# A nanobody against a PepSY domain-containing protein, swap by swap

The starting design was a 125-residue nanobody (VHH) aimed at a PepSY domain-containing protein from Nitrobacteraceae. All structures and effects on binding described here were computed with a model, and none was measured.

Target sequence: MKSLLLFVALVFALPSWASADTPGKDWMTAQQVTEKLRSLGYTEVRELEADDGHWEADVVKDGRIFEVHVDPHSGALTKNEPKH

Starting nanobody: QVQLVESGGGVVQPGRSLRLSCAASGSIGRVIVVGWYRQAPGKQRELVASIDAADDKKNYADSVKGRFTISRDNSKNTMYLQMNSLKPEDTAVYYCYAFFLFINPAGREVYSGYWGQGTQVTVSS

Predicted starting complex, target first:
Amino acid sequence: MKSLLLFVALVFALPSWASADTPGKDWMTAQQVTEKLRSLGYTEVRELEADDGHWEADVVKDGRIFEVHVDPHSGALTKNEPKH
Amino acid sequence: QVQLVESGGGVVQPGRSLRLSCAASGSIGRVIVVGWYRQAPGKQRELVASIDAADDKKNYADSVKGRFTISRDNSKNTMYLQMNSLKPEDTAVYYCYAFFLFINPAGREVYSGYWGQGTQVTVSS
Repeated sequence: MKSLLLFVALVFALPSWASADTPGKDWMTAQQVTEKLRSLGYTEVRELEADDGHWEADVVKDGRIFEVHVDPHSGALTKNEPKH
Repeated sequence: QVQLVESGGGVVQPGRSLRLSCAASGSIGRVIVVGWYRQAPGKQRELVASIDAADDKKNYADSVKGRFTISRDNSKNTMYLQMNSLKPEDTAVYYCYAFFLFINPAGREVYSGYWGQGTQVTVSS
């Protein structure tokens, strides 16, 4: 594990941070998340990406834009807030 | 920016055919899935037909199997819905949909779905 250099000294820039932007093997796929959001009444799913250990997207419902975070294993919305 | 533009809708008598086209333009990404949806008055938008890009698997709603055929021409970034033996129950606004994968400047995978504006299909005697 050559990243060990990063380990200790970088308590600072941990490999786990780097992996937060990549979907895990066991995660719901982007397509599954999009279908879940559509089933909840969101008509558009924009800029869906893996970020900070979850799925994050801008979504539209009733003509309004929301920022959502989706738990990658359960599909639960852990954030659902209007955007300005 | 991706734009999807439908064409080919109209008013036809039962038993006739229509062919819908959907052209994608702009900075299109890697296709993940493309398809046609429809929405009749007072109903939810429903899947009509789709193509999974990974294996070219085609999926059809039971109500259109054997009558409708989805196809695509990758060289023109266009997909089609051939609608034969049209019935009054097929009356709806038809929307094309595409789900793309993009790689942003930071090298991250970003997915976005796009809808066309819709084209009206009316089957009436």

Residues are numbered sequentially along each chain, without an antibody scheme.

The nanobody's CDR3 ran alongside a target strand, with Gly113 and Tyr111 making backbone hydrogen bonds to target Val45, Glu47 and Leu48. On a neighbouring target helix, binder Phe99 and Val33 met Gln31, while binder Tyr37 and Tyr97 reached Arg38. Binder Arg108 formed salt bridges with target Asp21 and Asp51.

Each round tested a swap against the reference, meaning the best design so far.

## Round 1: F99I

Binder Phe99, in CDR3, rested against Ala30, Gln31 and Thr34 of the target helix. With isoleucine there, the design was predicted to bind far worse, and the model could not place it reliably. A branched side chain probably cannot cover this patch as a flat ring does.

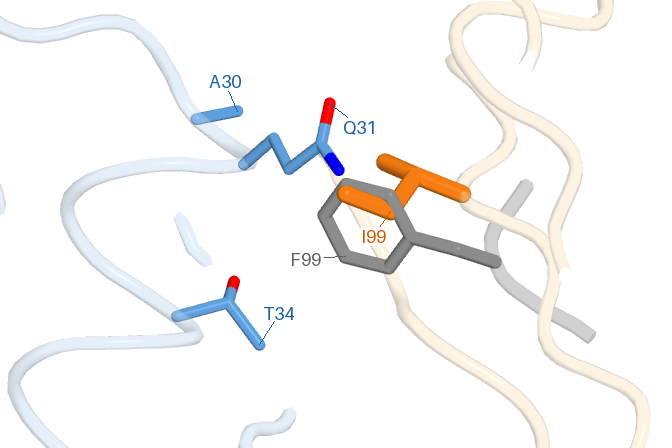
F99I beside target Ala30, Gln31 and Thr34, with the old side chain gray, the new one orange and target residues blue. The close-ups each come from a single predicted structure, whose polar contacts are dashed; the text counts only contacts that most of the models share.

## Round 2: F99W

Tryptophan put a larger ring system at the same helix contact. This variant scored far below the reference and had no dependable binding pose. Aromatic character alone was not enough, which suggests that the space suits phenylalanine's size and shape.

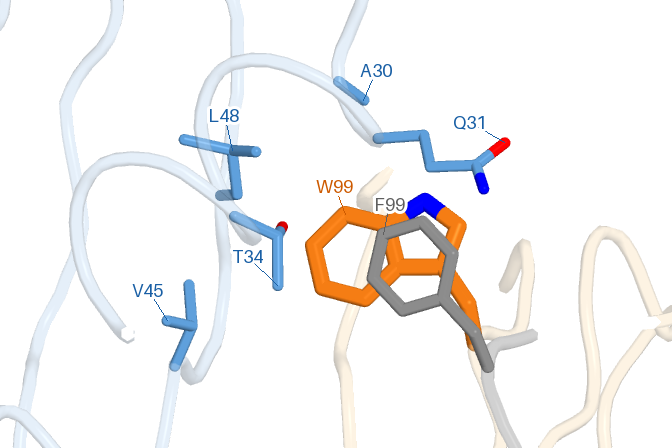
F99W with target Ala30, Gln31, Thr34, Val45 and Leu48.

## Round 3: Y111H

Besides its backbone bonds, CDR3 Tyr111 nestled against target Ala30, Leu48 and Trp55. Histidine was predicted to bind more weakly, and its placement was uncertain. Its smaller, more polar ring is probably a poorer match for these nonpolar neighbours.

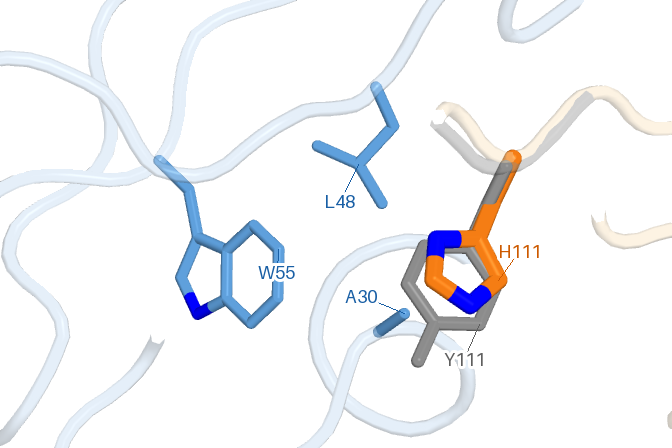
Y111H with target Ala30, Leu48 and Trp55.

## Round 4: I32N

Ile32, in CDR1, only grazed target Gln31. The modelled interface deteriorated sharply with asparagine, leaving no trustworthy pose. So light a contact does not explain the loss; isoleucine may instead support the nanobody's own loops.

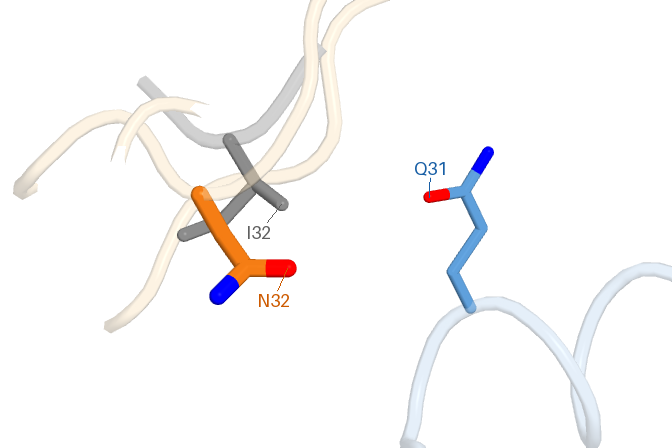
I32N near target Gln31.

## Round 5: G113D

CDR3 Gly113 held target Val45 through a backbone hydrogen bond. The aspartate variant was predicted to bind far more tightly and became the reference.

Asp113 kept that bond, formed a salt bridge with target Arg38, lay against Glu44 and Val45, and added a hydrogen bond to the Val45 backbone. Binder Tyr97 also settled against Arg38. The likely benefit was a negative charge placed beside the arginine without disturbing the strand pairing.

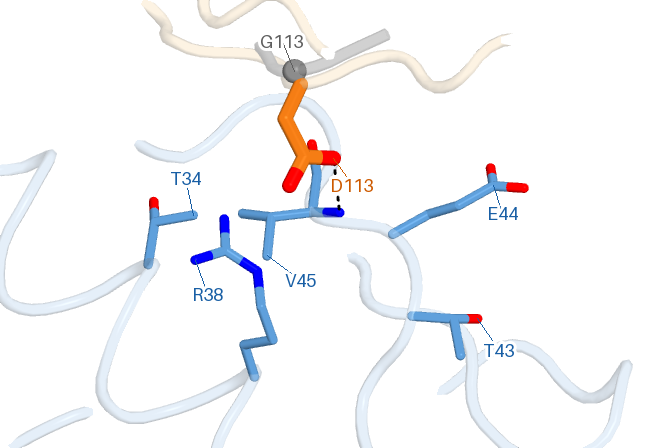
G113D with target Thr34, Arg38, Thr43, Glu44 and Val45.

## Round 6: Y97D

Tyr97, at the base of CDR3, now both hydrogen-bonded to target Arg38 and leaned on it. Swapping it for aspartate gave a design that scored far below the reference.

Asp97 did form a salt bridge with Arg38, but the ring's packing vanished, and binder Asp113 lost its added bond to the Val45 backbone. A second acid apparently could not replace the ring, and may have competed with Asp113 for the arginine.

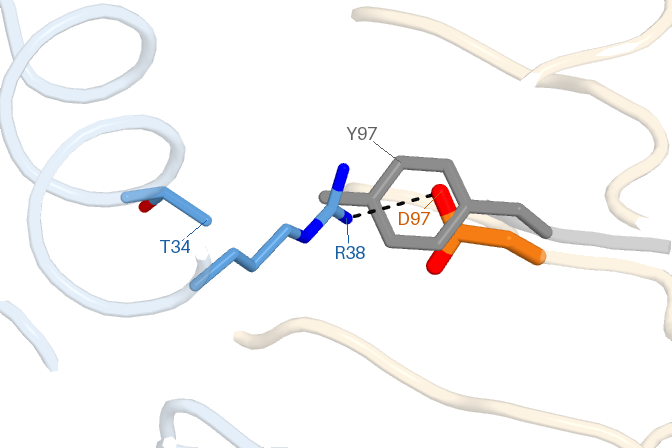
Y97D with target Thr34 and Arg38.

## Round 7: Y111W

Tryptophan replaced the tyrosine lying against target Ala30, Leu48 and Trp55. Predicted binding was about the same, and the reference kept Tyr111.

Trp111 preserved those contacts and the backbone bonds and also reached target Pro23, while binder Val110 lost touch with Glu49. This site seems to accept either large aromatic residue.

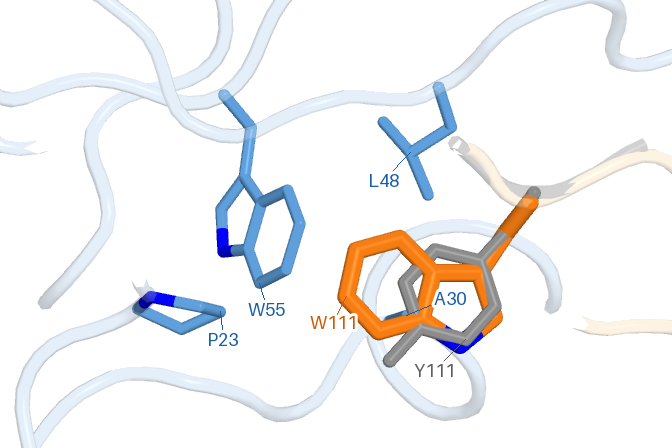
Y111W with target Pro23, Ala30, Leu48 and Trp55.

## Round 8: Y114H

Tyr114, in CDR3, had no lasting contact with the target. With histidine, the design was predicted to bind worse. His114 made no stable contact either, but binder Val110 came away from target Glu49, hinting at an indirect effect on the loop.

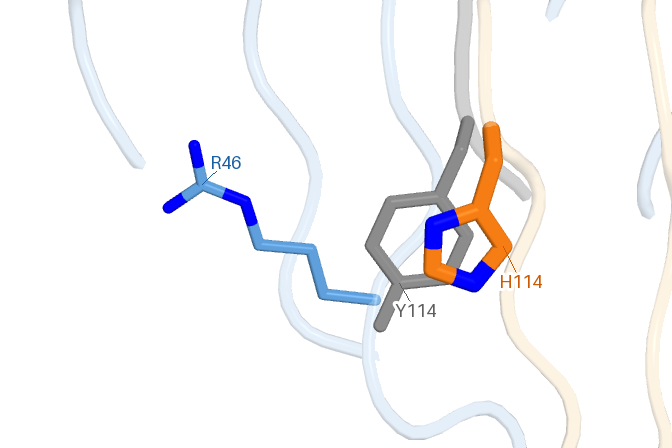
Y114H near target Arg46.

## Round 9: Y97G

Glycine removed the Tyr97 side chain that bonded to and pressed against target Arg38. The modelled interface deteriorated greatly, and Gly97 made no persistent target contact. Together with Y97D, this suggests that tyrosine's reach and ring surface matter here.

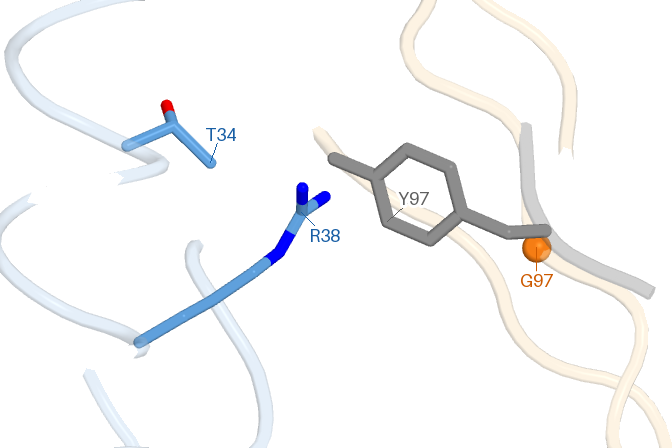
Y97G with target Thr34 and Arg38.

## Round 10: F99K

Lysine brought a flexible, charged chain to the place where Phe99 covered target Ala30, Gln31 and Thr34. The design was predicted to bind far more weakly, with no well-defined pose. Like isoleucine and tryptophan, lysine presumably failed to reproduce the phenyl ring's fit.

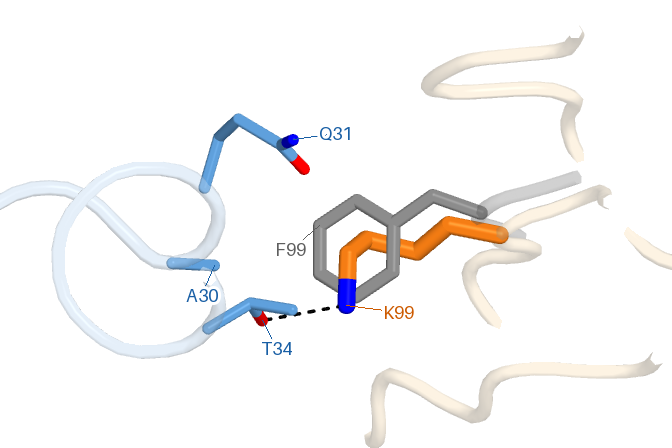
F99K with target Ala30, Gln31 and Thr34.

## Round 11: R108Y

In the reference, CDR3 Arg108 lay against target Asp21 and formed salt bridges with Asp21, Glu49 and Asp51. The tyrosine variant scored below it.

Tyr108 still touched Asp21, but the salt bridges were gone, as was binder Val110's contact with Glu49. Binder Tyr37 gained packing against Arg38, and binder Asp52 a hydrogen bond to Gln31. These gains apparently did not offset removing a positive charge from an acidic patch.

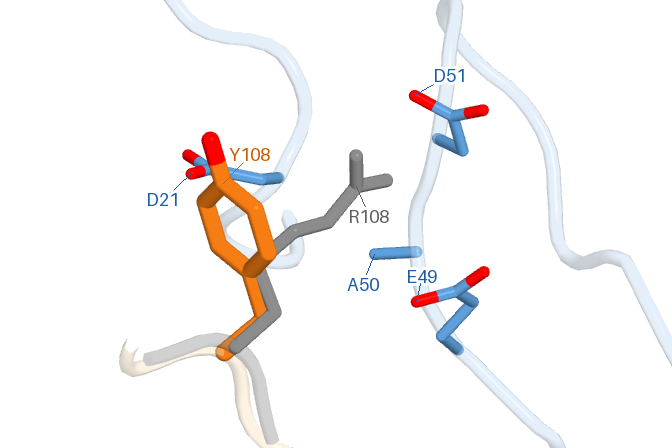
R108Y with target Asp21, Glu49, Ala50 and Asp51.

## Round 12: S112K

CDR3 Ser112 hydrogen-bonded to the backbone of target Glu47. Lysine in its place was predicted to bind worse. Lys112 gave up that bond and rested against target Arg46, so a lost hydrogen bond and neighbouring positive charges may both have contributed.

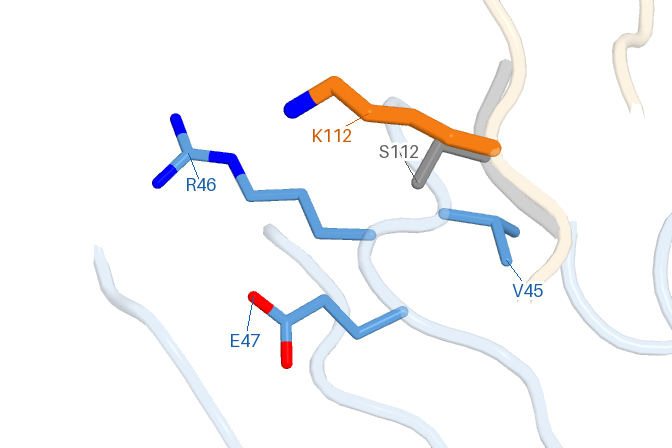
S112K with target Val45, Arg46 and Glu47.

## Round 13: Y111L

Leucine offered a non-aromatic hydrophobe for Tyr111's site among target Ala30, Leu48 and Trp55. The variant scored far below the reference, and the model found no convincing arrangement for it. Hydrophobicity alone seems insufficient without a broad ring.

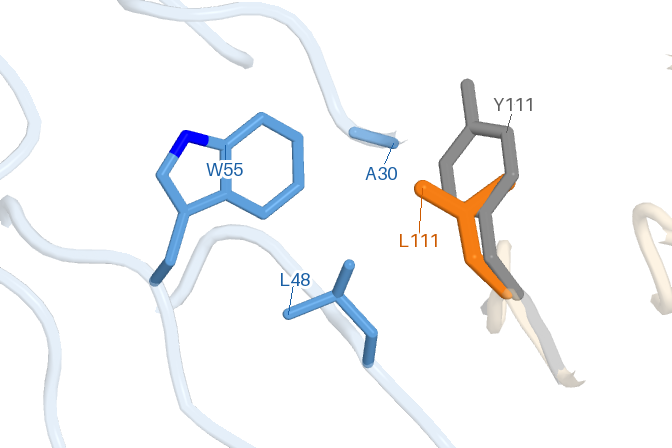
Y111L laid onto the earlier design's pose, with target Ala30, Leu48 and Trp55.

## Round 14: S112G

Glycine took away the serine hydroxyl that could bond to the target Glu47 backbone. The modelled interface deteriorated.

Gly112 merely brushed target Val45. Binder Asn104 gained a hydrogen bond to Glu47, but Arg108 lost its packing and salt bridge with Asp21. Both swaps at position 112 lost the serine's bond, which probably helps hold CDR3 in place.

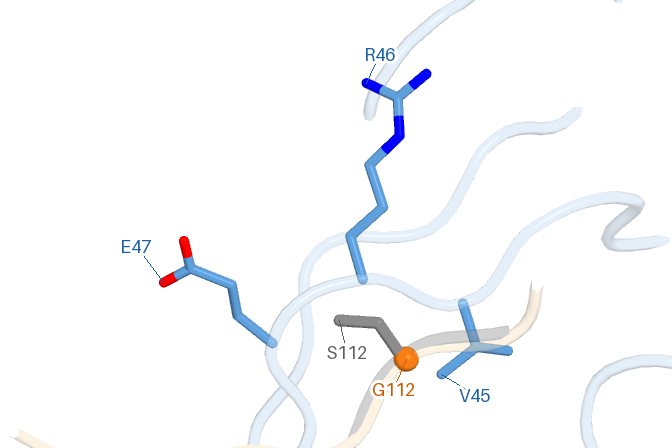
S112G with target Val45, Arg46 and Glu47.

## Round 15: Y114F

Phenylalanine removed just the hydroxyl from Tyr114, which stayed largely clear of the target. This design was predicted to bind better and became the reference, with Asp113 carried along.

Phe114 also lacked any sustained target contact, so the contacts do not explain the gain. Since histidine fared worse, a less polar ring may favor a suitable loop shape.

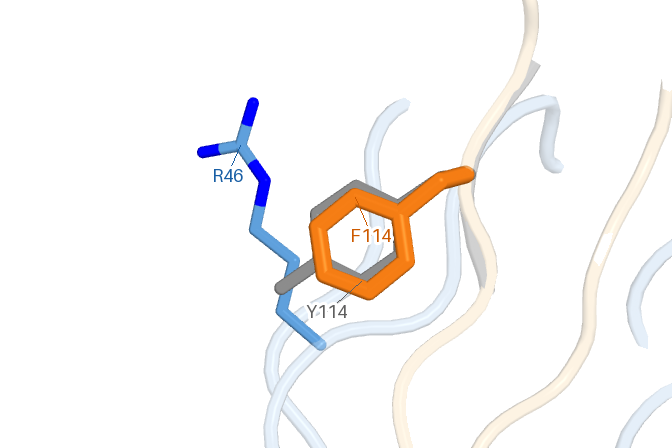
Y114F near target Arg46.

## Round 16: D52E

In the new reference, binder Asp52 in CDR2 hydrogen-bonded to target Gln31. Lengthening it to glutamate left predicted binding essentially unchanged, and Asp52 stayed. Glu52 only skimmed Gln31, suggesting that this hydrogen bond contributes little.

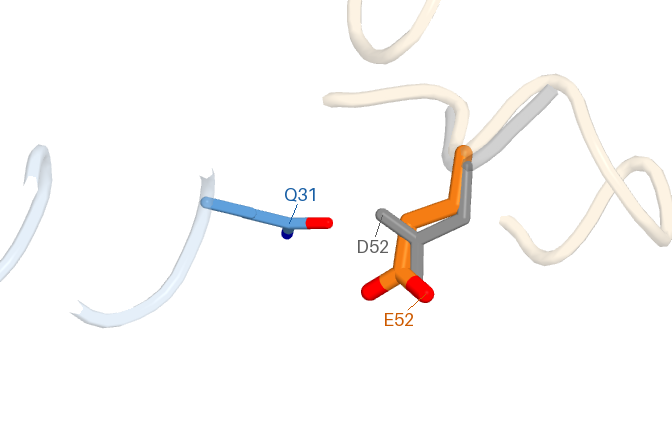
D52E near target Gln31.

## Round 17: Y111V

Valine put a short, branched side chain where Tyr111 met target Ala30, Leu48 and Trp55. It was predicted to bind far worse, and no reliable pose emerged. As with leucine, the likely problem was the loss of a large aromatic surface.

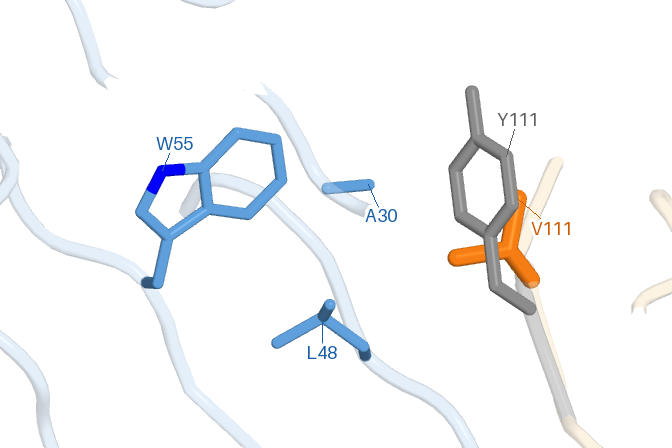
Y111V with target Ala30, Leu48 and Trp55.

## The final design

The best design was G113D+Y114F. It was predicted to bind far better than the start, and its interface was modelled with confidence.

Final nanobody: QVQLVESGGGVVQPGRSLRLSCAASGSIGRVIVVGWYRQAPGKQRELVASIDAADDKKNYADSVKGRFTISRDNSKNTMYLQMNSLKPEDTAVYYCYAFFLFINPAGREVYSDFWGQGTQVTVSS

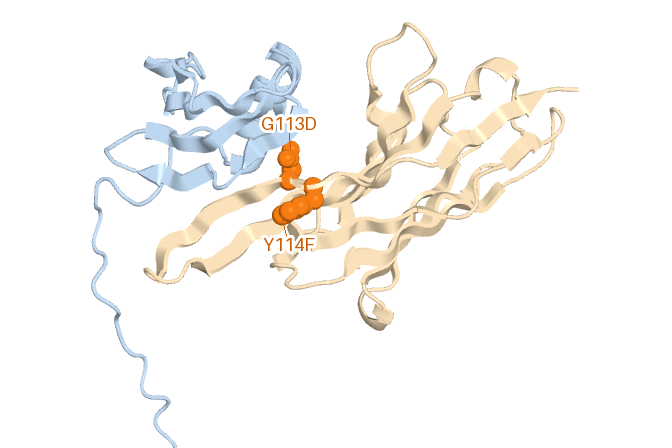
The whole final complex, with the target pale blue, the binder pale orange and the side chains changed from the start as orange spheres.

## What this target wants from a binder

The predictions favor a CDR3 that pairs its backbone with target Val45, Glu47 and Leu48, with aromatic anchors alongside. Binder position 99 suited phenylalanine against the helix at Ala30, Gln31 and Thr34; isoleucine, tryptophan and lysine all scored far lower. Position 111 called for tyrosine or tryptophan against target Ala30, Leu48 and Trp55. Histidine fell short there, and leucine and valine much more so.

Charge was favored in specific places: aspartate at binder position 113 for target Arg38, and arginine at 108 for target Asp21, Glu49 and Asp51. At 97, the model preferred tyrosine even to an aspartate that made a salt bridge. At 112 it preferred serine, bonded to the target backbone, over lysine or glycine.

Positions with little target contact also mattered. The predictions favor phenylalanine at binder position 114 and argue against histidine there or asparagine in place of Ile32, while position 52 tolerated either acid.